The target is an H-type lectin domain-containing protein from Roseobacteraceae: MRNTTFRSQRTGVAQGDVEVFSEFDSGGSMWTGSGGRERRLNVRFDHPFRAIPAVQVTASLMDMHQDTAHRSELVAENISETGFDVVFRTWSDSRVARVRAAWMAIGDLPFEDDWDVE

The starting design is a 92-residue minibinder: DDDDSVFQIEIELDDDDGDRRLRIRWSYRFGGDRFEDELTFPLKNFNERFRFFLGGLEITIEVRPDGRVVIEFKFTELTDAQAAAFLRRLAQ

The site is mostly beta strand. The binder's first strand pairs with the target's backbone from His70 to Leu74, its sixth strand pairs with Ser60 to Gln66, and its helix rests against the target's Met104 and Ile106. All structures and binding effects here are model predictions, and experiments might show otherwise. Each mutant is built on the best design so far, called the reference, and edits are always to the binder.

## Mutant 1

Swapping in Ile11 to Leu, Val69 to Tyr and Leu78 to Phe is predicted to weaken binding greatly. Ile11 and Val69 both lie against the target's Met64 in the reference, so reshaping them together may crowd it. The mutant has no reliable pose in which to check this.

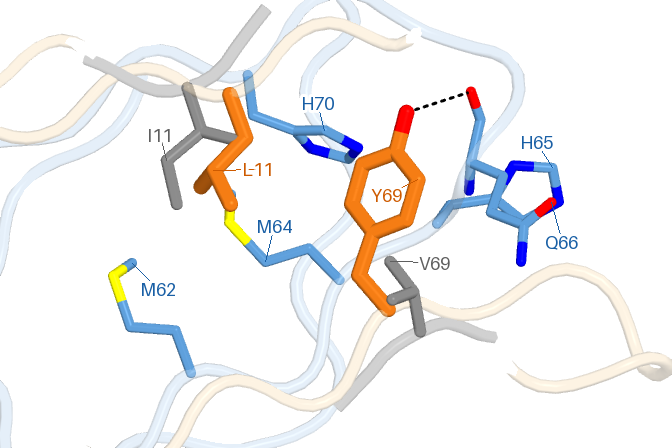
Val69 to Tyr and Ile11 to Leu near the target's Met62, Met64 and His70, with old side chains gray, new ones orange and target residues blue. Here and below, any dashes link polar atoms that lie close in one sampled model; only those that persist from model to model count as bonds in the text.

## Mutant 2

When Val6 to Met, Arg20 to Tyr and Gly67 to Tyr are introduced, the modelled complex is much weaker, and its arrangement is uncertain. Tyrosine cannot replace Arg20's salt bridge to the target's Asp67. A ring may also fit poorly where Gly67 pairs with the backbone of the target's Gln66.

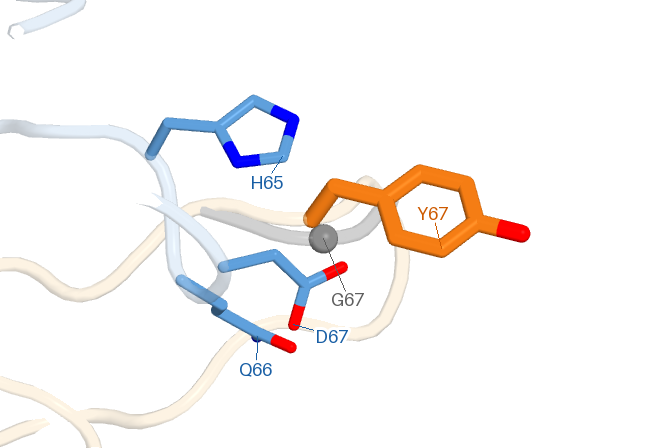
Gly67 to Tyr beside the target's His65, Gln66 and Asp67.

## Mutant 3

Changing Glu12 to Tyr, Tyr28 to Trp and Glu77 to Leu leaves a far weaker predicted binder, with no dependable pose. Of the old residues, only Glu12 has a firm contact, a salt bridge to the target's Arg71. Losing that charge is a plausible cause.

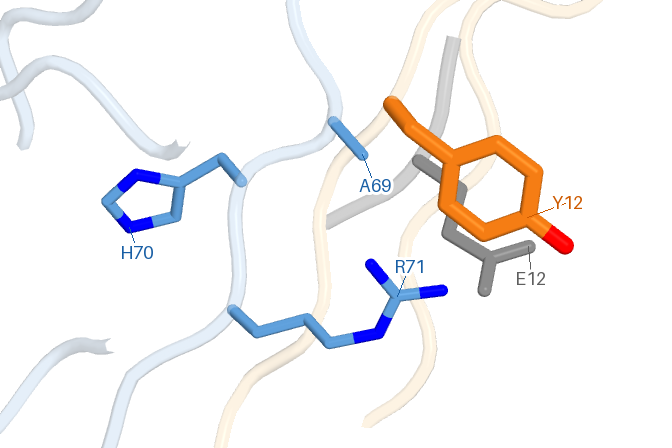
Glu12 to Tyr beside the target's Ala69, His70 and Arg71.

## Mutant 4

Swapping in Glu10 to Gln, Val70 to Arg and Leu90 to Trp sharply lowers predicted binding. Gln10 gives up the other salt bridge to the target's Arg71, and Arg70 puts a long, charged chain where valine meets the target's Leu61 and Asp63. Without a trustworthy pose, the cause stays open.

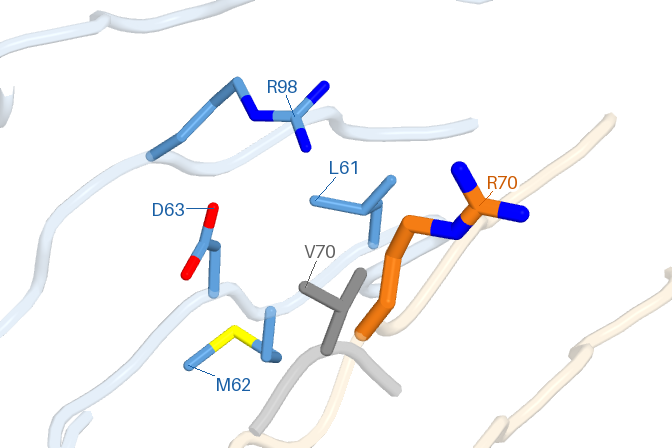
Val70 to Arg, laid onto the earlier pose, near the target's Leu61, Asp63 and Arg98.

## Mutant 5

When Gln8 to Arg, Glu12 to Asp and Ala91 to Arg are introduced, the predicted complex is tighter. Gln8 only grazes the target's Glu73, whereas Arg8 lies against it and forms a salt bridge, a likely source of the gain. The shorter Asp12 still pairs with the target's Arg71, and Arg91 makes no steady contact here. This mutant becomes the reference.

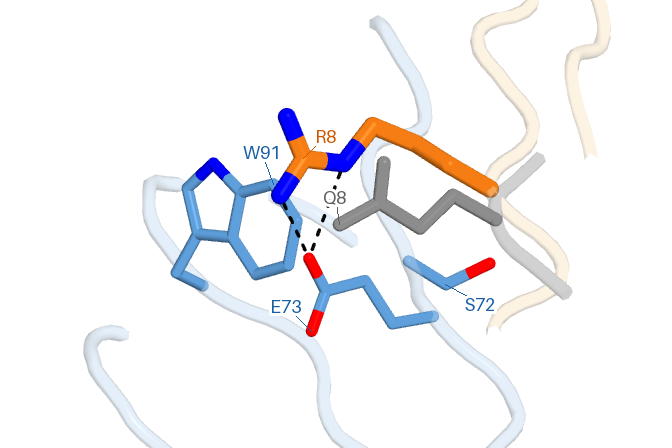
Gln8 to Arg near the target's Ser72, Glu73 and Trp91.

## Mutant 6

Changing Gly31 to Leu, Phe73 to Met and Phe75 to Tyr leaves a stronger predicted binder. Phe75 only brushes the target's Thr58. Tyrosine, with its added hydroxyl, hydrogen bonds to the target's Thr58 and Ala59 backbone, and also touches Ser60 and Ala102. Met73 extends to the target's Ala59 and Leu61, while Leu31 finds its Ala54. Any of these could contribute, and all three edits join the reference.

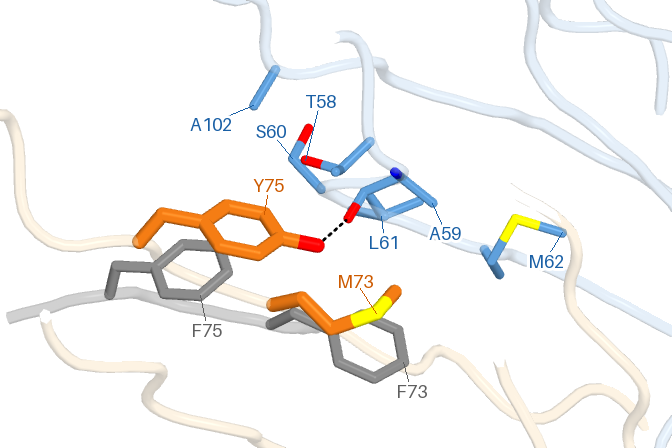
Phe73 to Met and Phe75 to Tyr along the target's Thr58 to Met62 and Ala102.

## Mutant 7

Swapping in Phe7 to Leu, Ala83 to Val and Leu87 to Phe is expected to weaken binding greatly. Phe7 spans the target's Thr58, Ala59 and Leu74, but leucine's side chain reaches only Thr58. Along the same strand, Asp12 loses its salt bridge. Val83 keeps its contact and Phe87 adds the target's Phe6, so the trouble may lie in the strand.

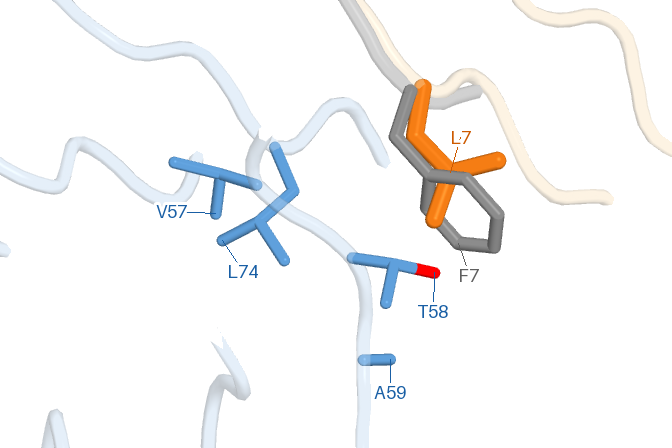
Phe7 to Leu near the target's Thr58, Ala59 and Leu74.

## Mutant 8

When Phe7 to Gln, Ile9 to Trp and Glu10 to Asn are introduced, predicted binding is about the same. Gln7 stays in touch with the target's Ala59 through a hydrogen bond to its backbone. Trp9 reaches the target's Ala59 and Met62, perhaps making up for the missing phenyl ring, and Asn10 hydrogen bonds to its Arg71. The reference stays.

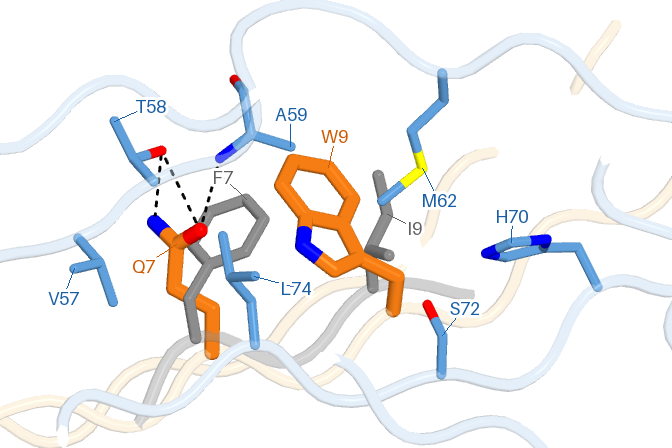
Phe7 to Gln and Ile9 to Trp near the target's Ala59, Met62 and Leu74.

## Mutant 9

Changing Phe7 to Ile and Met73 to Phe leaves a weaker predicted binder. Like leucine, Ile7 keeps the backbone pairing but loses side-chain contact with the target's Ala59 and Leu74, suggesting that it lacks the reach. Phe73 also lets go of the target's Leu61.

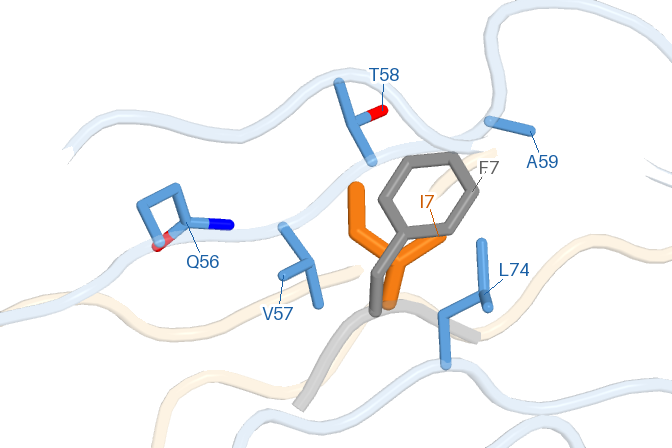
Phe7 to Ile near the target's Thr58, Ala59 and Leu74.

## Mutant 10

Swapping in Ile71 to Glu and Ala84 to Val greatly weakens predicted binding, and no clear pose emerges. Ile71 pairs with the backbone of the target's Met62, while Ala84 has no steady contact. A charge in this largely nonpolar stretch may unsettle the strand.

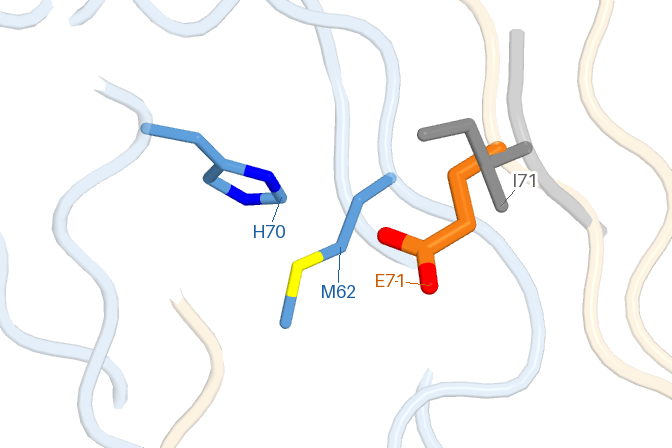
Ile71 to Glu near the target's Met62 and His70.

## Mutant 11

When Val6 to Met, Val70 to Leu and Leu87 to Ser are introduced, the modelled complex is much weaker. Leu87 rests on the target's Thr11 and Ile106, whereas the small, polar serine scarcely reaches Ile106, probably loosening the helix's hold. Met6 trades the target's Val75 for Glu73, and Leu70 keeps valine's partners.

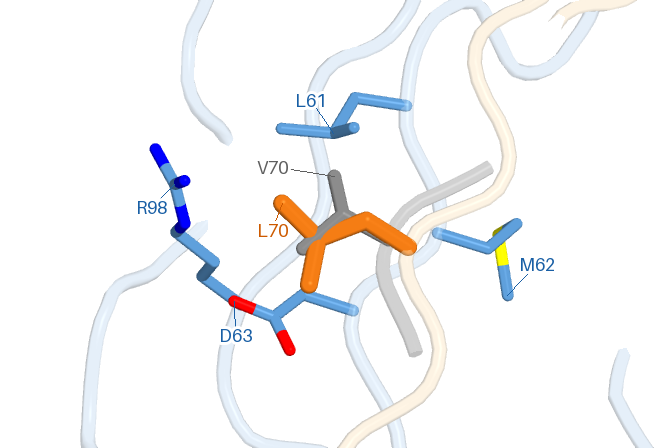
Val70 to Leu beside the target's Leu61 and Asp63.

## Mutant 12

Changing Asp12 to Glu, Leu31 to Phe and Tyr75 to His leaves a far weaker predicted binder. The shorter His75 loses tyrosine's hydrogen bonds to the target's Thr58 and Ala59, and Phe31 leaves its Ala54. Glu12 drifts from the target's Arg71, but Glu10 takes up that salt bridge, so the other edits seem likelier causes.

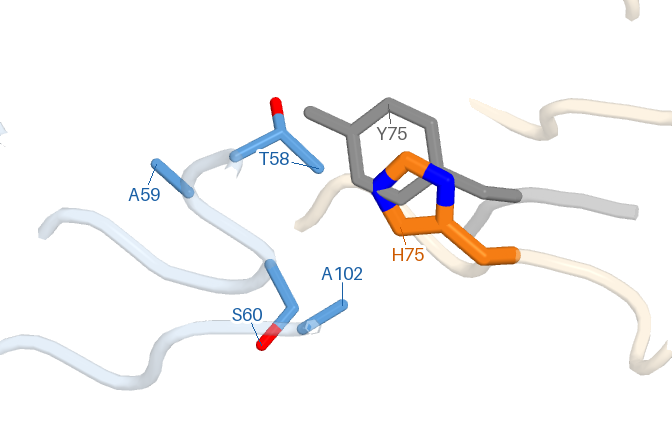
Tyr75 to His near the target's Thr58, Ala59, Ser60 and Ala102.

## Mutant 13

Swapping in Met73 to Phe and Asp80 to Pro gives an equally good predicted binder, and the reference stays. Phe73 loses the target's Leu61, and Pro80 loses aspartate's hydrogen bond to the backbone of the target's Val13. Neither contact seems essential, which points to Ile7 as the problem in mutant 9.

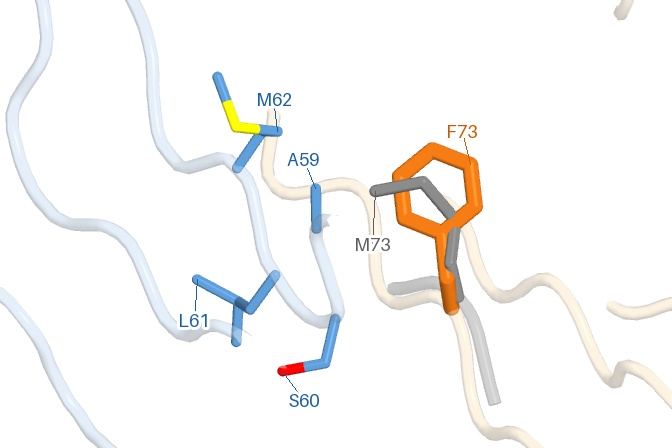
Met73 to Phe beside the target's Ala59, Ser60 and Leu61.

## Mutant 14

When Ser5 to Ile, Phe7 to Val and Ile9 to Thr are introduced, the predicted complex is much weaker. The pose shifts, and binder positions 7, 9 and 11 lose their backbone pairing with the target's Leu74, Ser72 and His70. Ile5 has no steady contact. The smaller side chains at 7 and 9 may be unable to hold the strand in register.

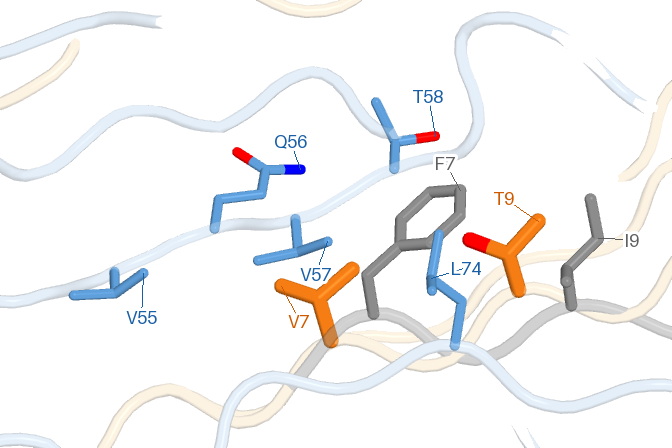
Phe7 to Val and Ile9 to Thr near the target's Gln56, Thr58 and Leu74, with the old binder laid onto the new pose.

## Mutant 15

Changing Val69 to Phe, Ile71 to Ala and Leu87 to His leaves a far weaker predicted binder. Phe69 and Ala71 keep the old contacts, though alanine may leave a gap. The visible loss is in the helix, where the more polar His87 no longer touches the target's Thr11 or Ile106.

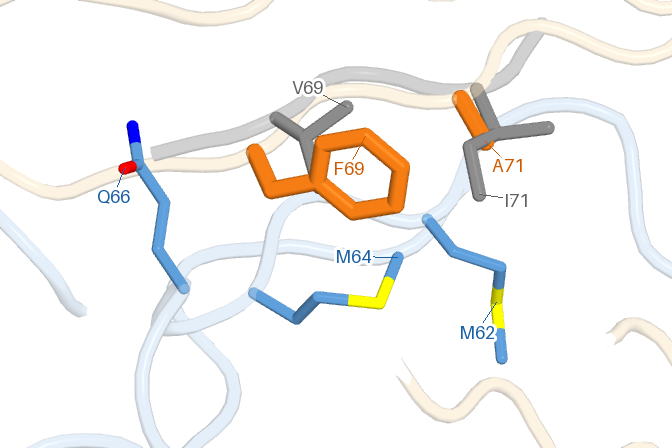
Val69 to Phe and Ile71 to Ala near the target's Met62, Met64 and Gln66.

## Mutant 16

Swapping in Ile9 to Val, Leu31 to Met and Leu43 to Tyr leaves predicted binding about the same. Val9 keeps its backbone bond to the target's Ser72, and Met31 still touches the target's Ala54. Tyr43 gains a hydrogen bond to the target's Gln66, perhaps offset by Arg20 losing its salt bridge. The reference stays.

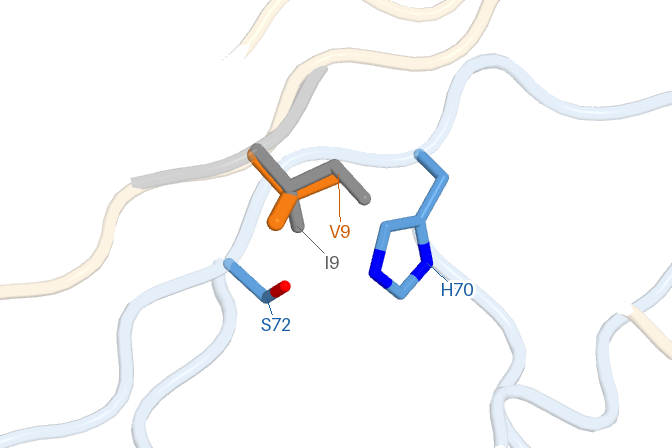
Ile9 to Val near the target's His70 and Ser72.

## Mutant 17

When Val69 to Leu and Glu77 to Lys are introduced, the modelled complex is tighter. The contacts do little to explain this: Leu69 still meets the target's Met64 and Gln66, and Lys77 still meets its Gln15. Leucine may fit more snugly, or lysine may suit this acidic target. Both edits join the reference.

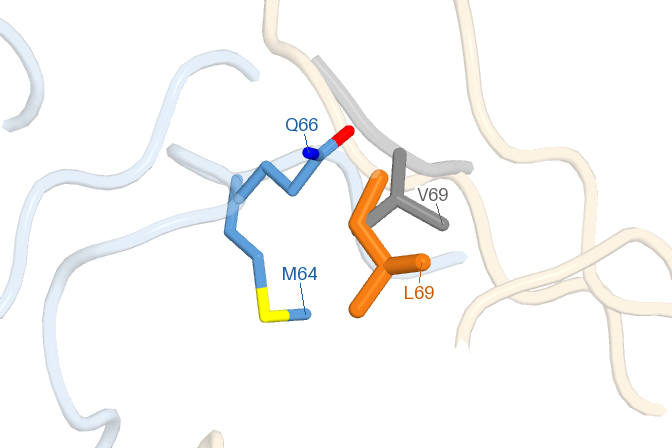
Val69 to Leu beside the target's Met64 and Gln66.

## Mutant 18

Changing Phe30 to Ile and Arg68 to Phe leaves a far weaker predicted binder. Arg68 lies against the target's Phe24 and Trp31 while forming a salt bridge with its Asp63. Phenylalanine keeps the aromatic contacts but cannot pair with the acid. Ile30 also gives up the target's Ala54, Val55 and Ile106, so both edits may be costly.

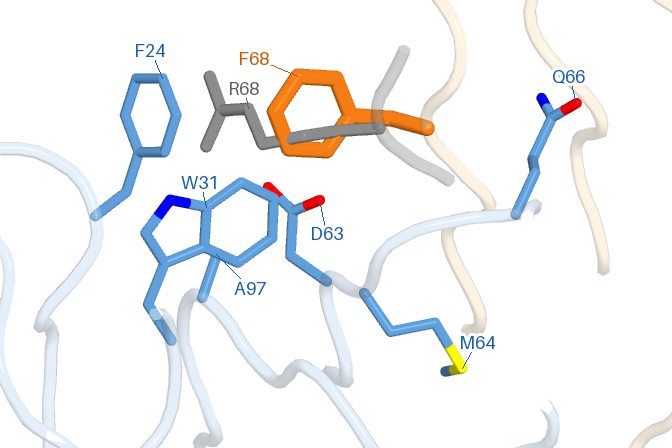
Arg68 to Phe near the target's Phe24, Trp31 and Asp63.

## Mutant 19

Swapping in Asp4 to Glu and Met73 to Leu gives an equally good predicted binder, so the reference stays. Position 4 has little contact either way. Leu73 meets the target's Ala59 and Ser60 just as methionine does, suggesting that several nonpolar shapes fit here.

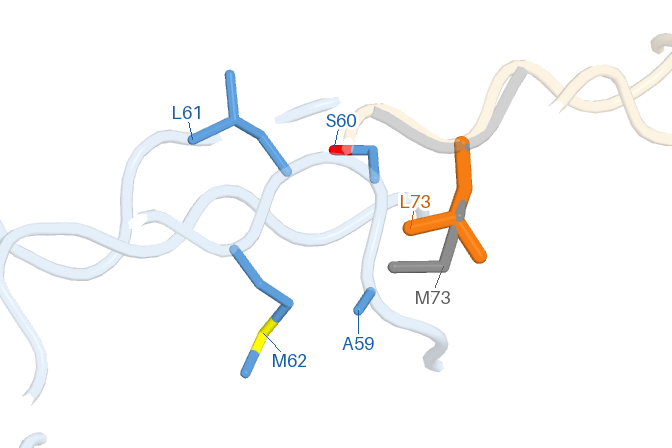
Met73 to Leu beside the target's Ala59, Ser60 and Leu61.

## What this target wants

The best design is mutant 17: DDDDSVFRIEIDLDDDDGDRRLRIRWSYRFLGDRFEDELTFPLKNFNERFRFFLGGLEITIEVRPDGRLVIEMKYTKLTDAQAAAFLRRLRQ

It carries Gln8 to Arg, Glu12 to Asp, Gly31 to Leu, Val69 to Leu, Phe73 to Met, Phe75 to Tyr, Glu77 to Lys and Ala91 to Arg. It is predicted to bind far better than the start, with a confidently modelled interface in which Arg91 now forms a salt bridge with the target's Asp108.

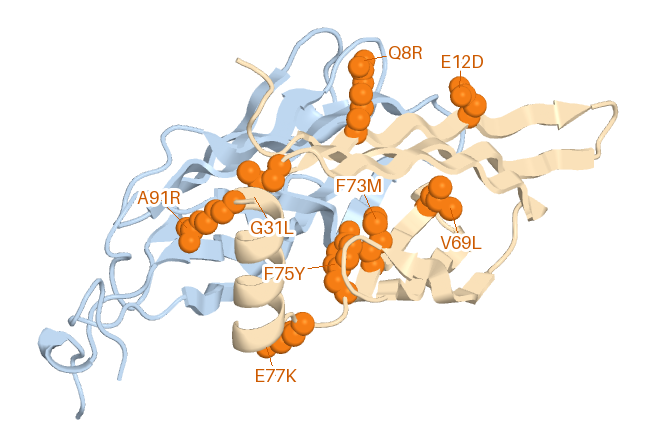
The final complex, with the target pale blue, the binder pale orange and side chains that differ from the start as orange spheres.

Since edits always come in groups, lessons about single positions are inferences. The predictions favor keeping both binder strands paired with the target's backbone, through positions 7, 9 and 11 and positions 67, 69, 71 and 73. Around the target's Thr58 and Ala59, they favor side chains with reach: Phe7 and a hydrogen-bonding Tyr75. Nonpolar residues suit the rest, with Leu69 on the target's Met64, Phe30 and Leu87 on its Ile106, and Met, Phe or Leu at binder position 73.

The predictions also favor complementary charges: Arg8 by the target's Glu73, Asp12 by its Arg71 and Arg68 by its Asp63. They argue against Leu, Ile or Val at binder position 7, aromatic rings at 68 or 69, charges at 70 or 71, histidine at 75, and Ser, His or Phe in place of Leu87.